Researcher: The target is bacterial large ribosomal subunit protein uL24: MGDKIHIKRDDLVLVLSGRDKGKTGIVLKVYPKKKRAVVQGVNFIKKHMRPRSATEQGGIIEMEGTIHVSNLKLICPKCNRPTRISRRKLETGFSVRVCKKCGEVVERS

The starting binder is an antibody Fv: VH: QVQLVQSGAEVKKPGASVKVSCKAFGYTLTDYPIHWVRQAPGQGLEWVGWISGSAGNVNYAQKFQGRVTMTRDTSISTAYMELSRLRSDDTAVYYCARYYFSPEGKSIWGQGTMVTVSS VL: DIQMTQSPSSVSASVGDRVTIACRASESILTLVNWYQQRPGKAPQLLIYARFLRASGVPSRFSGSGSGTDFTLTINSLQPEDFATYYCQQNLDLPLTFGGGTKLEIK

Folding the sequences together gives this model.
């Protein structure tokens, strides 16, 4: 498996399927080998945390779970529309993502 | 600092054309689309269209098709909107705007250009 | 075209109040709504994008919610600088379209 993942940390993304379909959020973390990501405000799960120290103990904590990247579409930071990307190789040899809807480079400048 | 500075107010007769300029400071014009939005006196906002930064591709709202042209001159960091065959209901403040939709992002709007169309 | 309908068209409120402003799209726009603030005589400024994300420098008393066709902007504990006109805008499809605006006035 060698395919590049179309989203990166700090991207704004749209959720395409599941109970969170239509939600948007910032990508907090990407797990490339698993092809999963953590997205702000998406896929909340509840965990029962047991006491482990003499300080404040236990309870129910909500946190974002992971979501497969195939369920995520980039929202272009320059045109603010959900988009697929293409890739362009710069003269430096580095590859950048390009919004297919507005044609702008979507990498942070 | 990033800003957009527009040309001054215009008074036109029906049937004339107007060309509003929008000069970018503090960033590279070709890195971002420019949107044009107008606001008639006492009214809401209306999107006129946009021009892409890299390729100069345009998209106009249908009601302006055939009457509006959006261009840019990258050598002087300036975008333009030209509206032809003016009517009295084209009287409005015309804004150019650049957006960046990220946690550190802001909208940057020009100060607006009043275009008055009267006989 | 996707039409955006705002309500109310105006609201009168006092400093410290909580105000909600509603925006309805003529078809689903998922969560792709922006909110703008326009003070008298000034250009609009982006307040909220993607329904709930605050633009840089926007105070936490501003929040957005909703999905599909129904969206709200909430301002908790109004401040004197919040008296302005507010616009929603759909960002799913071209042409981009705005609501008619809600003028927030001091009581």
């Amino acid at each position: 498996m060698g395919d590049k993942i179309h989203i990166k940390r700090d991207d704004l993304v749209l959720v395409l399927s599941g109970r969170d379909k239509g939600k948007t959020g910032i990508v907090l973390k990407v797990y490339p080998k698993k092809k999963r990501a953590v997205v702000q405000g998406v896929n909340f799960i509840k965990k029962h945390m047991r006491p482990r120290s003499a300080t404040e103990q236990g309870g129910i904590i909500e946190m974002e779970g992971t979501i497969h990247v195939s369920n995520l579409k980039l929202i272009c930071p320059k045109c603010n529309r959900p988009t697929r990307i293409s890739r362009r190789k710069l003269e430096t040899g580095f590859s950048v993502r390009v919004c297919k809807k507005c044609g702008e480079v979507v990498e942070r400048s | 600092q990033v800003q957009l500075v527009q040309s001054g107010a215009e008074v036109k007769k029906p049937g004339a054309s107007v060309k509003v300029s929008c000069k970018a400071f503090g960033y590279t014009l070709t890195d971002y689309p420019i949107h044009w939005v107008r606001q008639a006196p006492g009214q809401g906002l209306e999107w006129v269209g946009w021009i892409s930064g890299s390729a100069g591709n345009v998209n106009y709202a249908q009601k302006f098709q055939g009457r509006v042209t959006m261009t840019r001159d990258t050598s002087i960091s300036t975008a333009y909107m030209e509206l032809s065959r003016l009517r009295s209901d084209d009287t409005a403040v015309y804004y150019c705007a650049r957006y960046y939709f990220s946690p550190e992002g802001k909208s940057i709007w020009g100060q607006g250009t009043m275009v008055t169309v009267s006989s | 075209d996707i039409q955006m309908t705002q309500s109310p068209s105006s609201v009168s409120a006092s400093v410290g109040d909580r105000v909600t402003i509603a925006c309805r799209a003529s078809e689903s726009i998922l969560t792709l709504v922006n909110w703008y603030q326009q003070r008298p005589g000034k250009a609009p400024q982006l307040l909220i994008y993607a329904r709930f994300l605050r633009a840089s420098g926007v105070p936490s008393r501003f929040s957005g919610s909703g999905s599909g066709t129904d969206f709200t902007l909430t301002i908790n504990s109004l401040q004197p600088e919040d008296f302005a006109t507010y616009y929603c805008q759909q960002n799913l499809d071209l042409p981009l379209t705005f609501g008619g605006g809600t003028k927030l006035e001091i009581k």

How does it sit?

Modeller: The structures and binding effects are a prediction model's plausible guesses, not measurements. Numbering is sequential along each chain. The heavy-chain loops cover target P77, K78 and N80, along with C102 to E104. The light chain lies against target L12, L14, G22, T24 and I26 and reaches N80 to P82.

Researcher: What does heavy-chain G53R do?

Modeller: The glycine's backbone hydrogen-bonds to target E104. With arginine, the design is predicted to bind far more weakly. It cannot be placed reliably, perhaps because this turn lacks room for a large side chain.

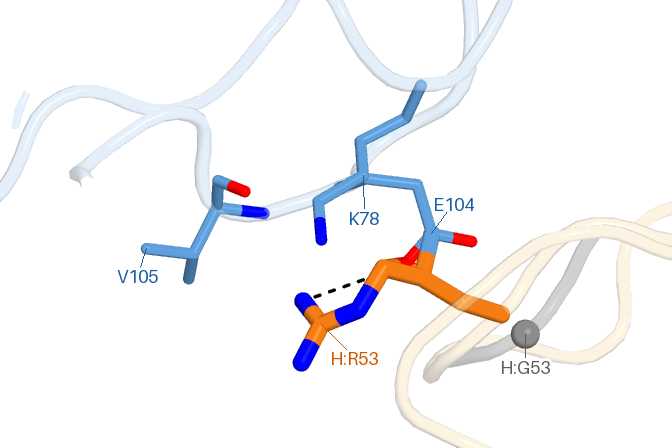
Heavy-chain G53R, with the old residue gray, the new one orange and target K78, E104 and V105 blue. Throughout, dashed lines are the polar contacts of just the one model drawn; the description keeps to bonds found in a majority of the models.

Researcher: And heavy-chain F101N?

Modeller: Phenylalanine rests against target P77 and N80, sharing a backbone hydrogen bond with P77. This design is predicted to bind far worse. No dependable arrangement emerges; a small polar amide probably replaces the nonpolar contact poorly.

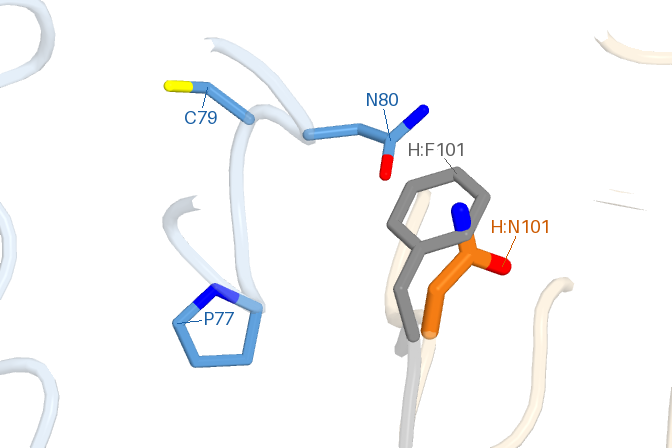
Heavy-chain F101N beside target P77, C79 and N80.

Researcher: What about heavy-chain D31E+S102K?

Modeller: The aspartate's backbone bonds to target K78, while the serine has no lasting contact. The pair is predicted to bind more tightly and becomes the parent sequence. Glutamate keeps the bond and lysine lies against target P77, although heavy-chain E104 loses its salt bridge to target R108. The added packing may help, but neither substitution can be credited alone.

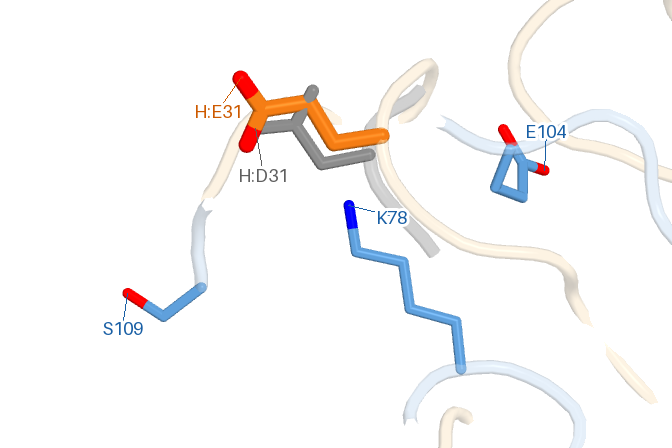
Heavy-chain D31E near target K78, E104 and S109.

Researcher: How does heavy-chain P33L+K102S compare?

Modeller: Proline touches target K78, C102 and E104, and lysine touches P77. The design is predicted to bind worse than the parent sequence. Leucine trades target K78 for C79, serine lets go of P77, and heavy-chain S54 loses its bond to target G103. Either substitution could be responsible.

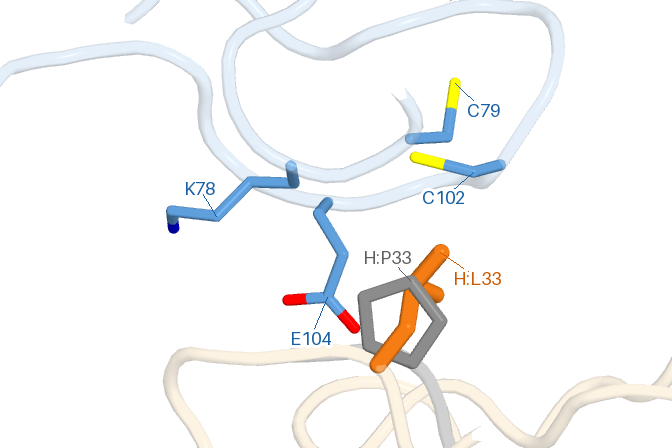
Heavy-chain P33L with target K78, C79, C102 and E104.

Researcher: And heavy-chain S52H + light-chain D93Q?

Modeller: The serine only grazes target C102 and E104, as the aspartate does R81. Replacing both gives a design predicted to bind far more weakly. Its placement is uncertain, and those faint contacts do not explain the loss.

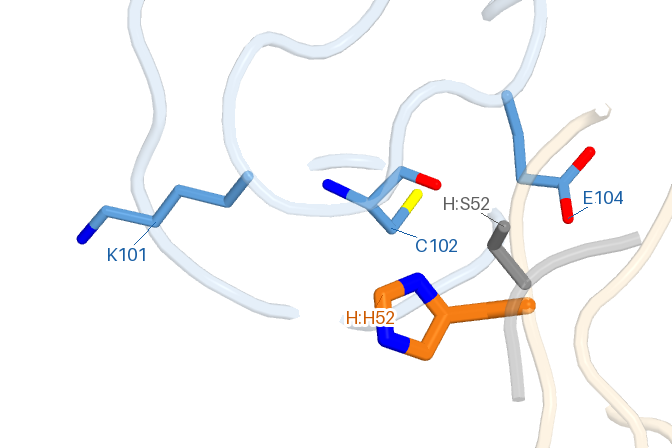
Heavy-chain S52H near target K101, C102 and E104.

Researcher: What happens with heavy-chain E31Y+S54I?

Modeller: The glutamate's backbone bonds to target K78, and the serine bonds to G103 and E104. This pair is predicted to bind much worse, with no trustworthy placement. Isoleucine lacks serine's hydrogen-bonding hydroxyl, a plausible cause, though tyrosine may contribute.

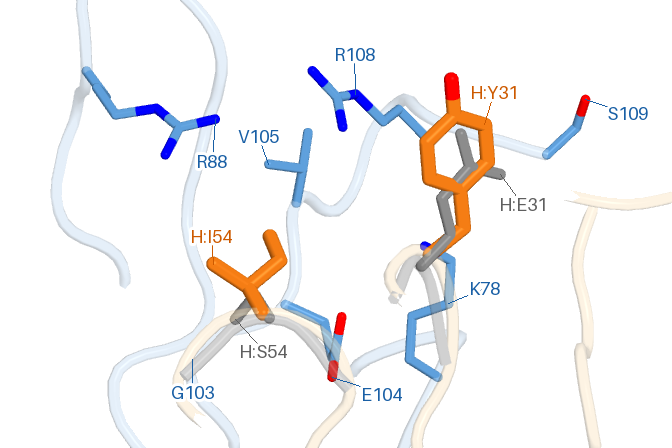
Heavy-chain E31Y+S54I with target residues including K78, G103, E104 and S109.

Researcher: And heavy-chain F101L?

Modeller: The phenylalanine now contacts target P77, C79 and N80. With leucine, the design is predicted to bind better, making it the parent sequence. Leucine retains the backbone bond to target P77 and the packing against P77 and N80. Given the asparagine result, nonpolar character seems to matter more than a ring.

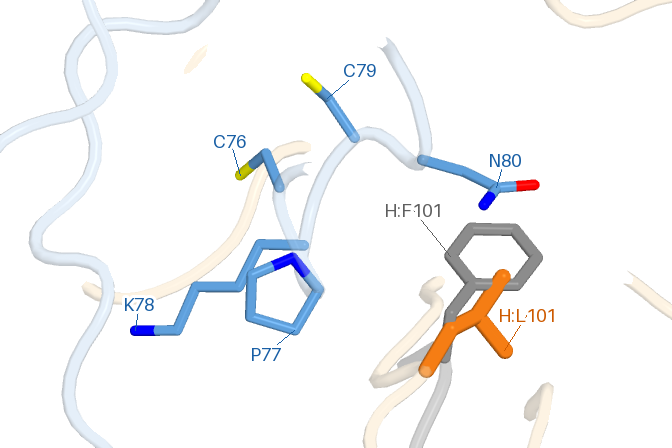
Heavy-chain F101L beside target C76 through N80.

Researcher: What does heavy-chain P33L do alone?

Modeller: Proline still meets target K78, C102 and E104. The design is predicted to bind far more weakly. Leucine keeps those neighbours and adds target C79, but heavy-chain S54 again loses its bond to target G103. Proline's rigid ring may set a loop shape that extra contact cannot replace.

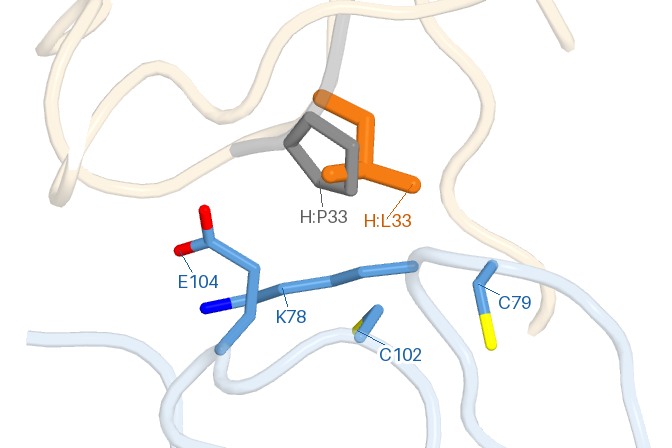
Heavy-chain P33L among target K78, C79, C102 and E104.

Researcher: How about heavy-chain Y100F?

Modeller: Tyrosine lies against target P77, K78 and R108. Without its hydroxyl, the design is predicted to bind worse. Phenylalanine has the same neighbours, while heavy-chain P33 loses touch with target C102; the contacts offer no clear cause.

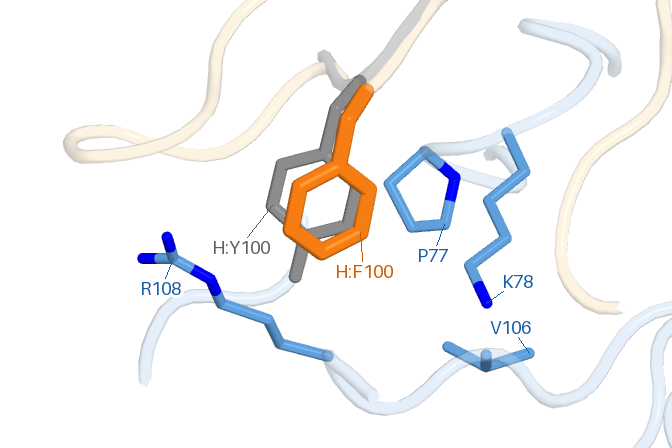
Heavy-chain Y100F with target P77, K78, V106 and R108.

Researcher: And heavy-chain P33Q?

Modeller: Glutamine replaces the proline against target K78, C102 and E104. The result is predicted to bind much more weakly. No reliable complex emerges, again suggesting a need for proline's compact, constrained shape.

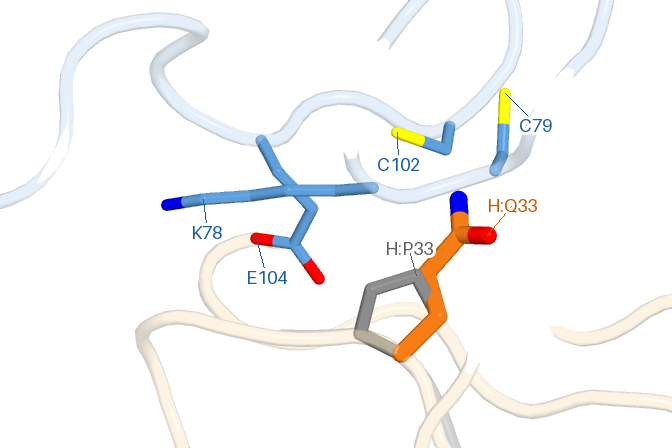
Heavy-chain P33Q laid onto the earlier design's pose, with target K78, C79, C102 and E104.

Researcher: What about heavy-chain Y99P + light-chain L32I?

Modeller: The tyrosine brushes target P77 and K78, and the leucine contacts P82. This design is predicted to bind far worse, and its position is unresolved. Proline might distort the heavy-chain loop, or isoleucine's branching might fit poorly.

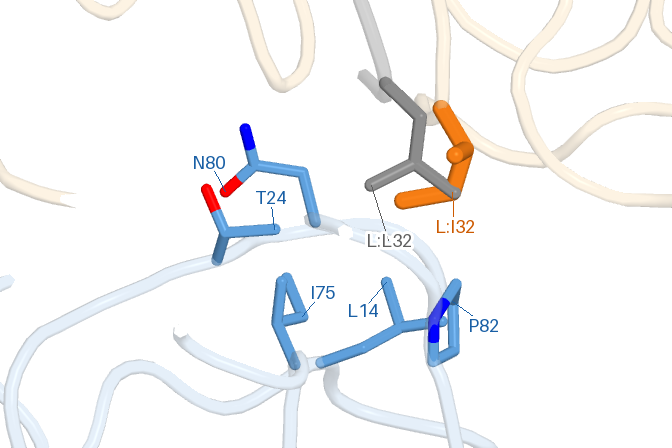
Light-chain L32I near target L14, T24, I75, N80 and P82.

Researcher: And heavy-chain E31D+P33L?

Modeller: Glutamate bonds to target K78 and S109; proline meets K78, C102 and E104. The pair is predicted to bind more weakly than the parent sequence. Aspartate keeps both bonds and nestles against target S109, while leucine exchanges K78 for C79. The loss is smaller than with P33L alone, so aspartate apparently cushions it.

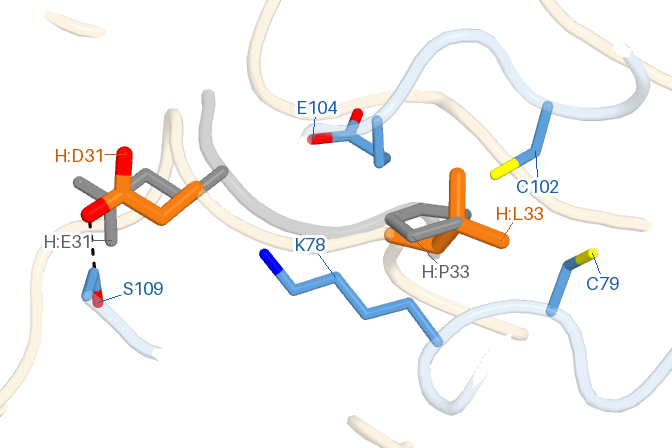
Heavy-chain E31D+P33L with target K78, C79, C102, E104 and S109.

Researcher: What comes of heavy-chain E31Y+Y32K?

Modeller: Glutamate bonds to target K78 and S109, while the existing tyrosine touches K78 and bonds to R108. The design is predicted to bind much worse. It has no dependable placement. Lysine may be repelled by those positive target residues, though E31Y could also be responsible.

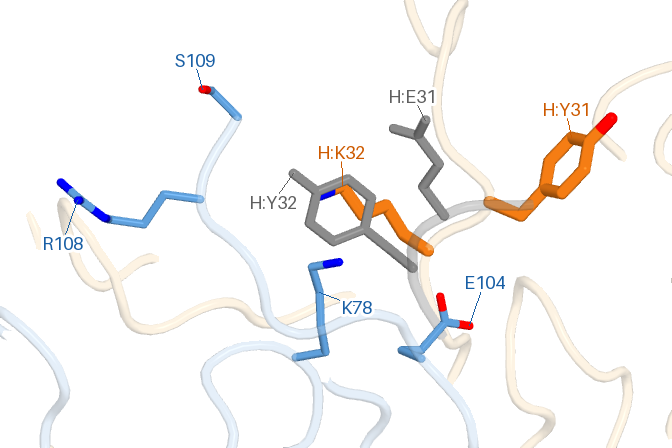
Heavy-chain E31Y+Y32K near target K78, E104, R108 and S109.

Researcher: And light-chain L30D+T31G?

Modeller: Leucine touches target L14, and threonine bonds to the backbone of G22. This design is predicted to bind more tightly and becomes the parent sequence. Aspartate contacts target L14 and G22, while glycine's backbone bonds to G22 and T24. Light-chain L32 gains contact with target T24 and I75, and light-chain R51 bonds to target T24's backbone. Less bulk may let the loop settle closer, though the substitutions' effects cannot be separated.

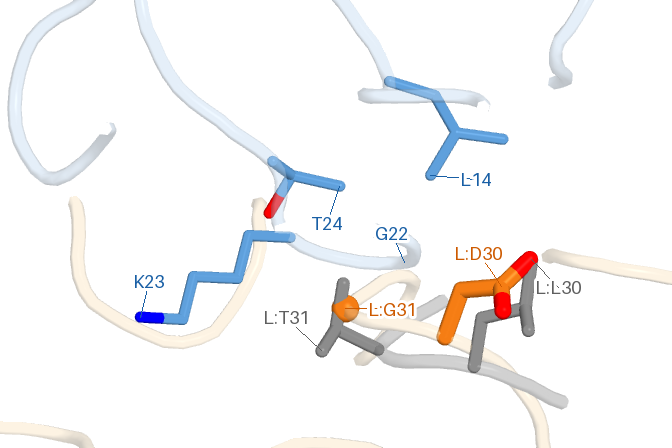
Light-chain L30D+T31G beside target L14, G22, K23 and T24.

Researcher: What about heavy-chain P33K + light-chain Y49H?

Modeller: Proline sits against target K78, C102 and E104, and the framework tyrosine against L12. The pair is predicted to bind far more weakly, with no reliable arrangement. Losing proline is a likely cause, although histidine may also cover target L12 less well.

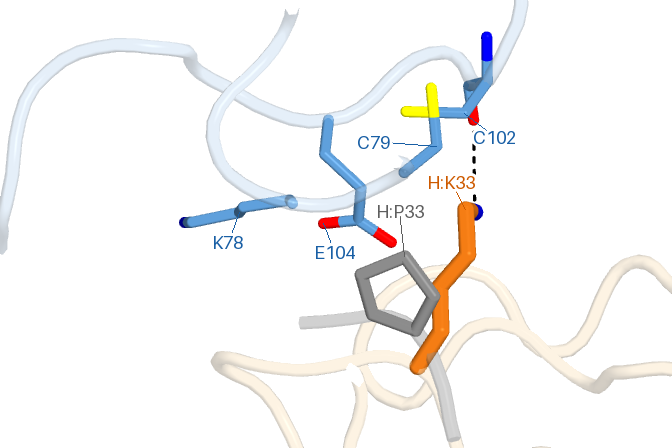
Heavy-chain P33K with target K78, C79, C102 and E104.

Researcher: Which design is best overall?

Modeller: The one carrying heavy-chain D31E+F101L+S102K and light-chain L30D+T31G is predicted to bind far better than the start, with a confidently modelled interface.

Its sequence is: VH: QVQLVQSGAEVKKPGASVKVSCKAFGYTLTEYPIHWVRQAPGQGLEWVGWISGSAGNVNYAQKFQGRVTMTRDTSISTAYMELSRLRSDDTAVYYCARYYLKPEGKSIWGQGTMVTVSS VL: DIQMTQSPSSVSASVGDRVTIACRASESIDGLVNWYQQRPGKAPQLLIYARFLRASGVPSRFSGSGSGTDFTLTINSLQPEDFATYYCQQNLDLPLTFGGGTKLEIK

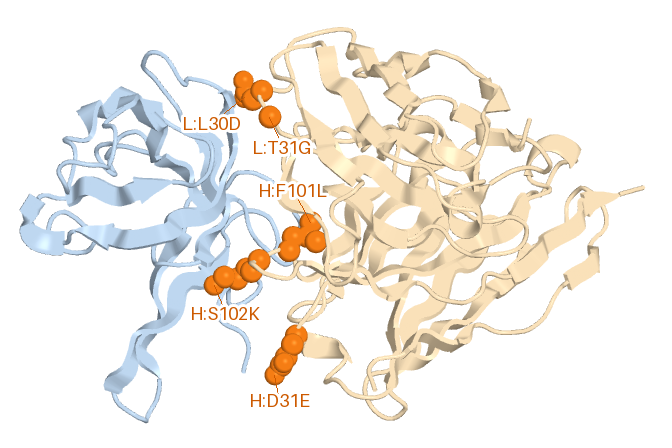
The final complex, with the target pale blue, the binder pale orange and side chains that differ from the start as orange spheres.

Researcher: What does this target want from a binder?

Modeller: Around target P77, K78 and N80, the predictions favor tyrosine at heavy-chain 100 and a nonpolar residue, preferably leucine, at 101. Against target C102 to E104, they favor compact heavy-chain residues: proline at 33, glycine at 53 and probably a hydrogen-bonding serine at 54.

Paired substitutions give more tentative support to an acidic residue at heavy-chain 31, tyrosine at 32 and lysine at 102, which ends up in a salt bridge with target D11, though also near the like charge of R97. Light-chain D30 and G31 together suit the target surface around G22 and T24, flanked by packing from light-chain L32 and Y49.

The predictions argue most clearly against replacing heavy-chain P33, putting a bulky arginine at heavy-chain 53, or putting a small polar side chain at heavy-chain 101.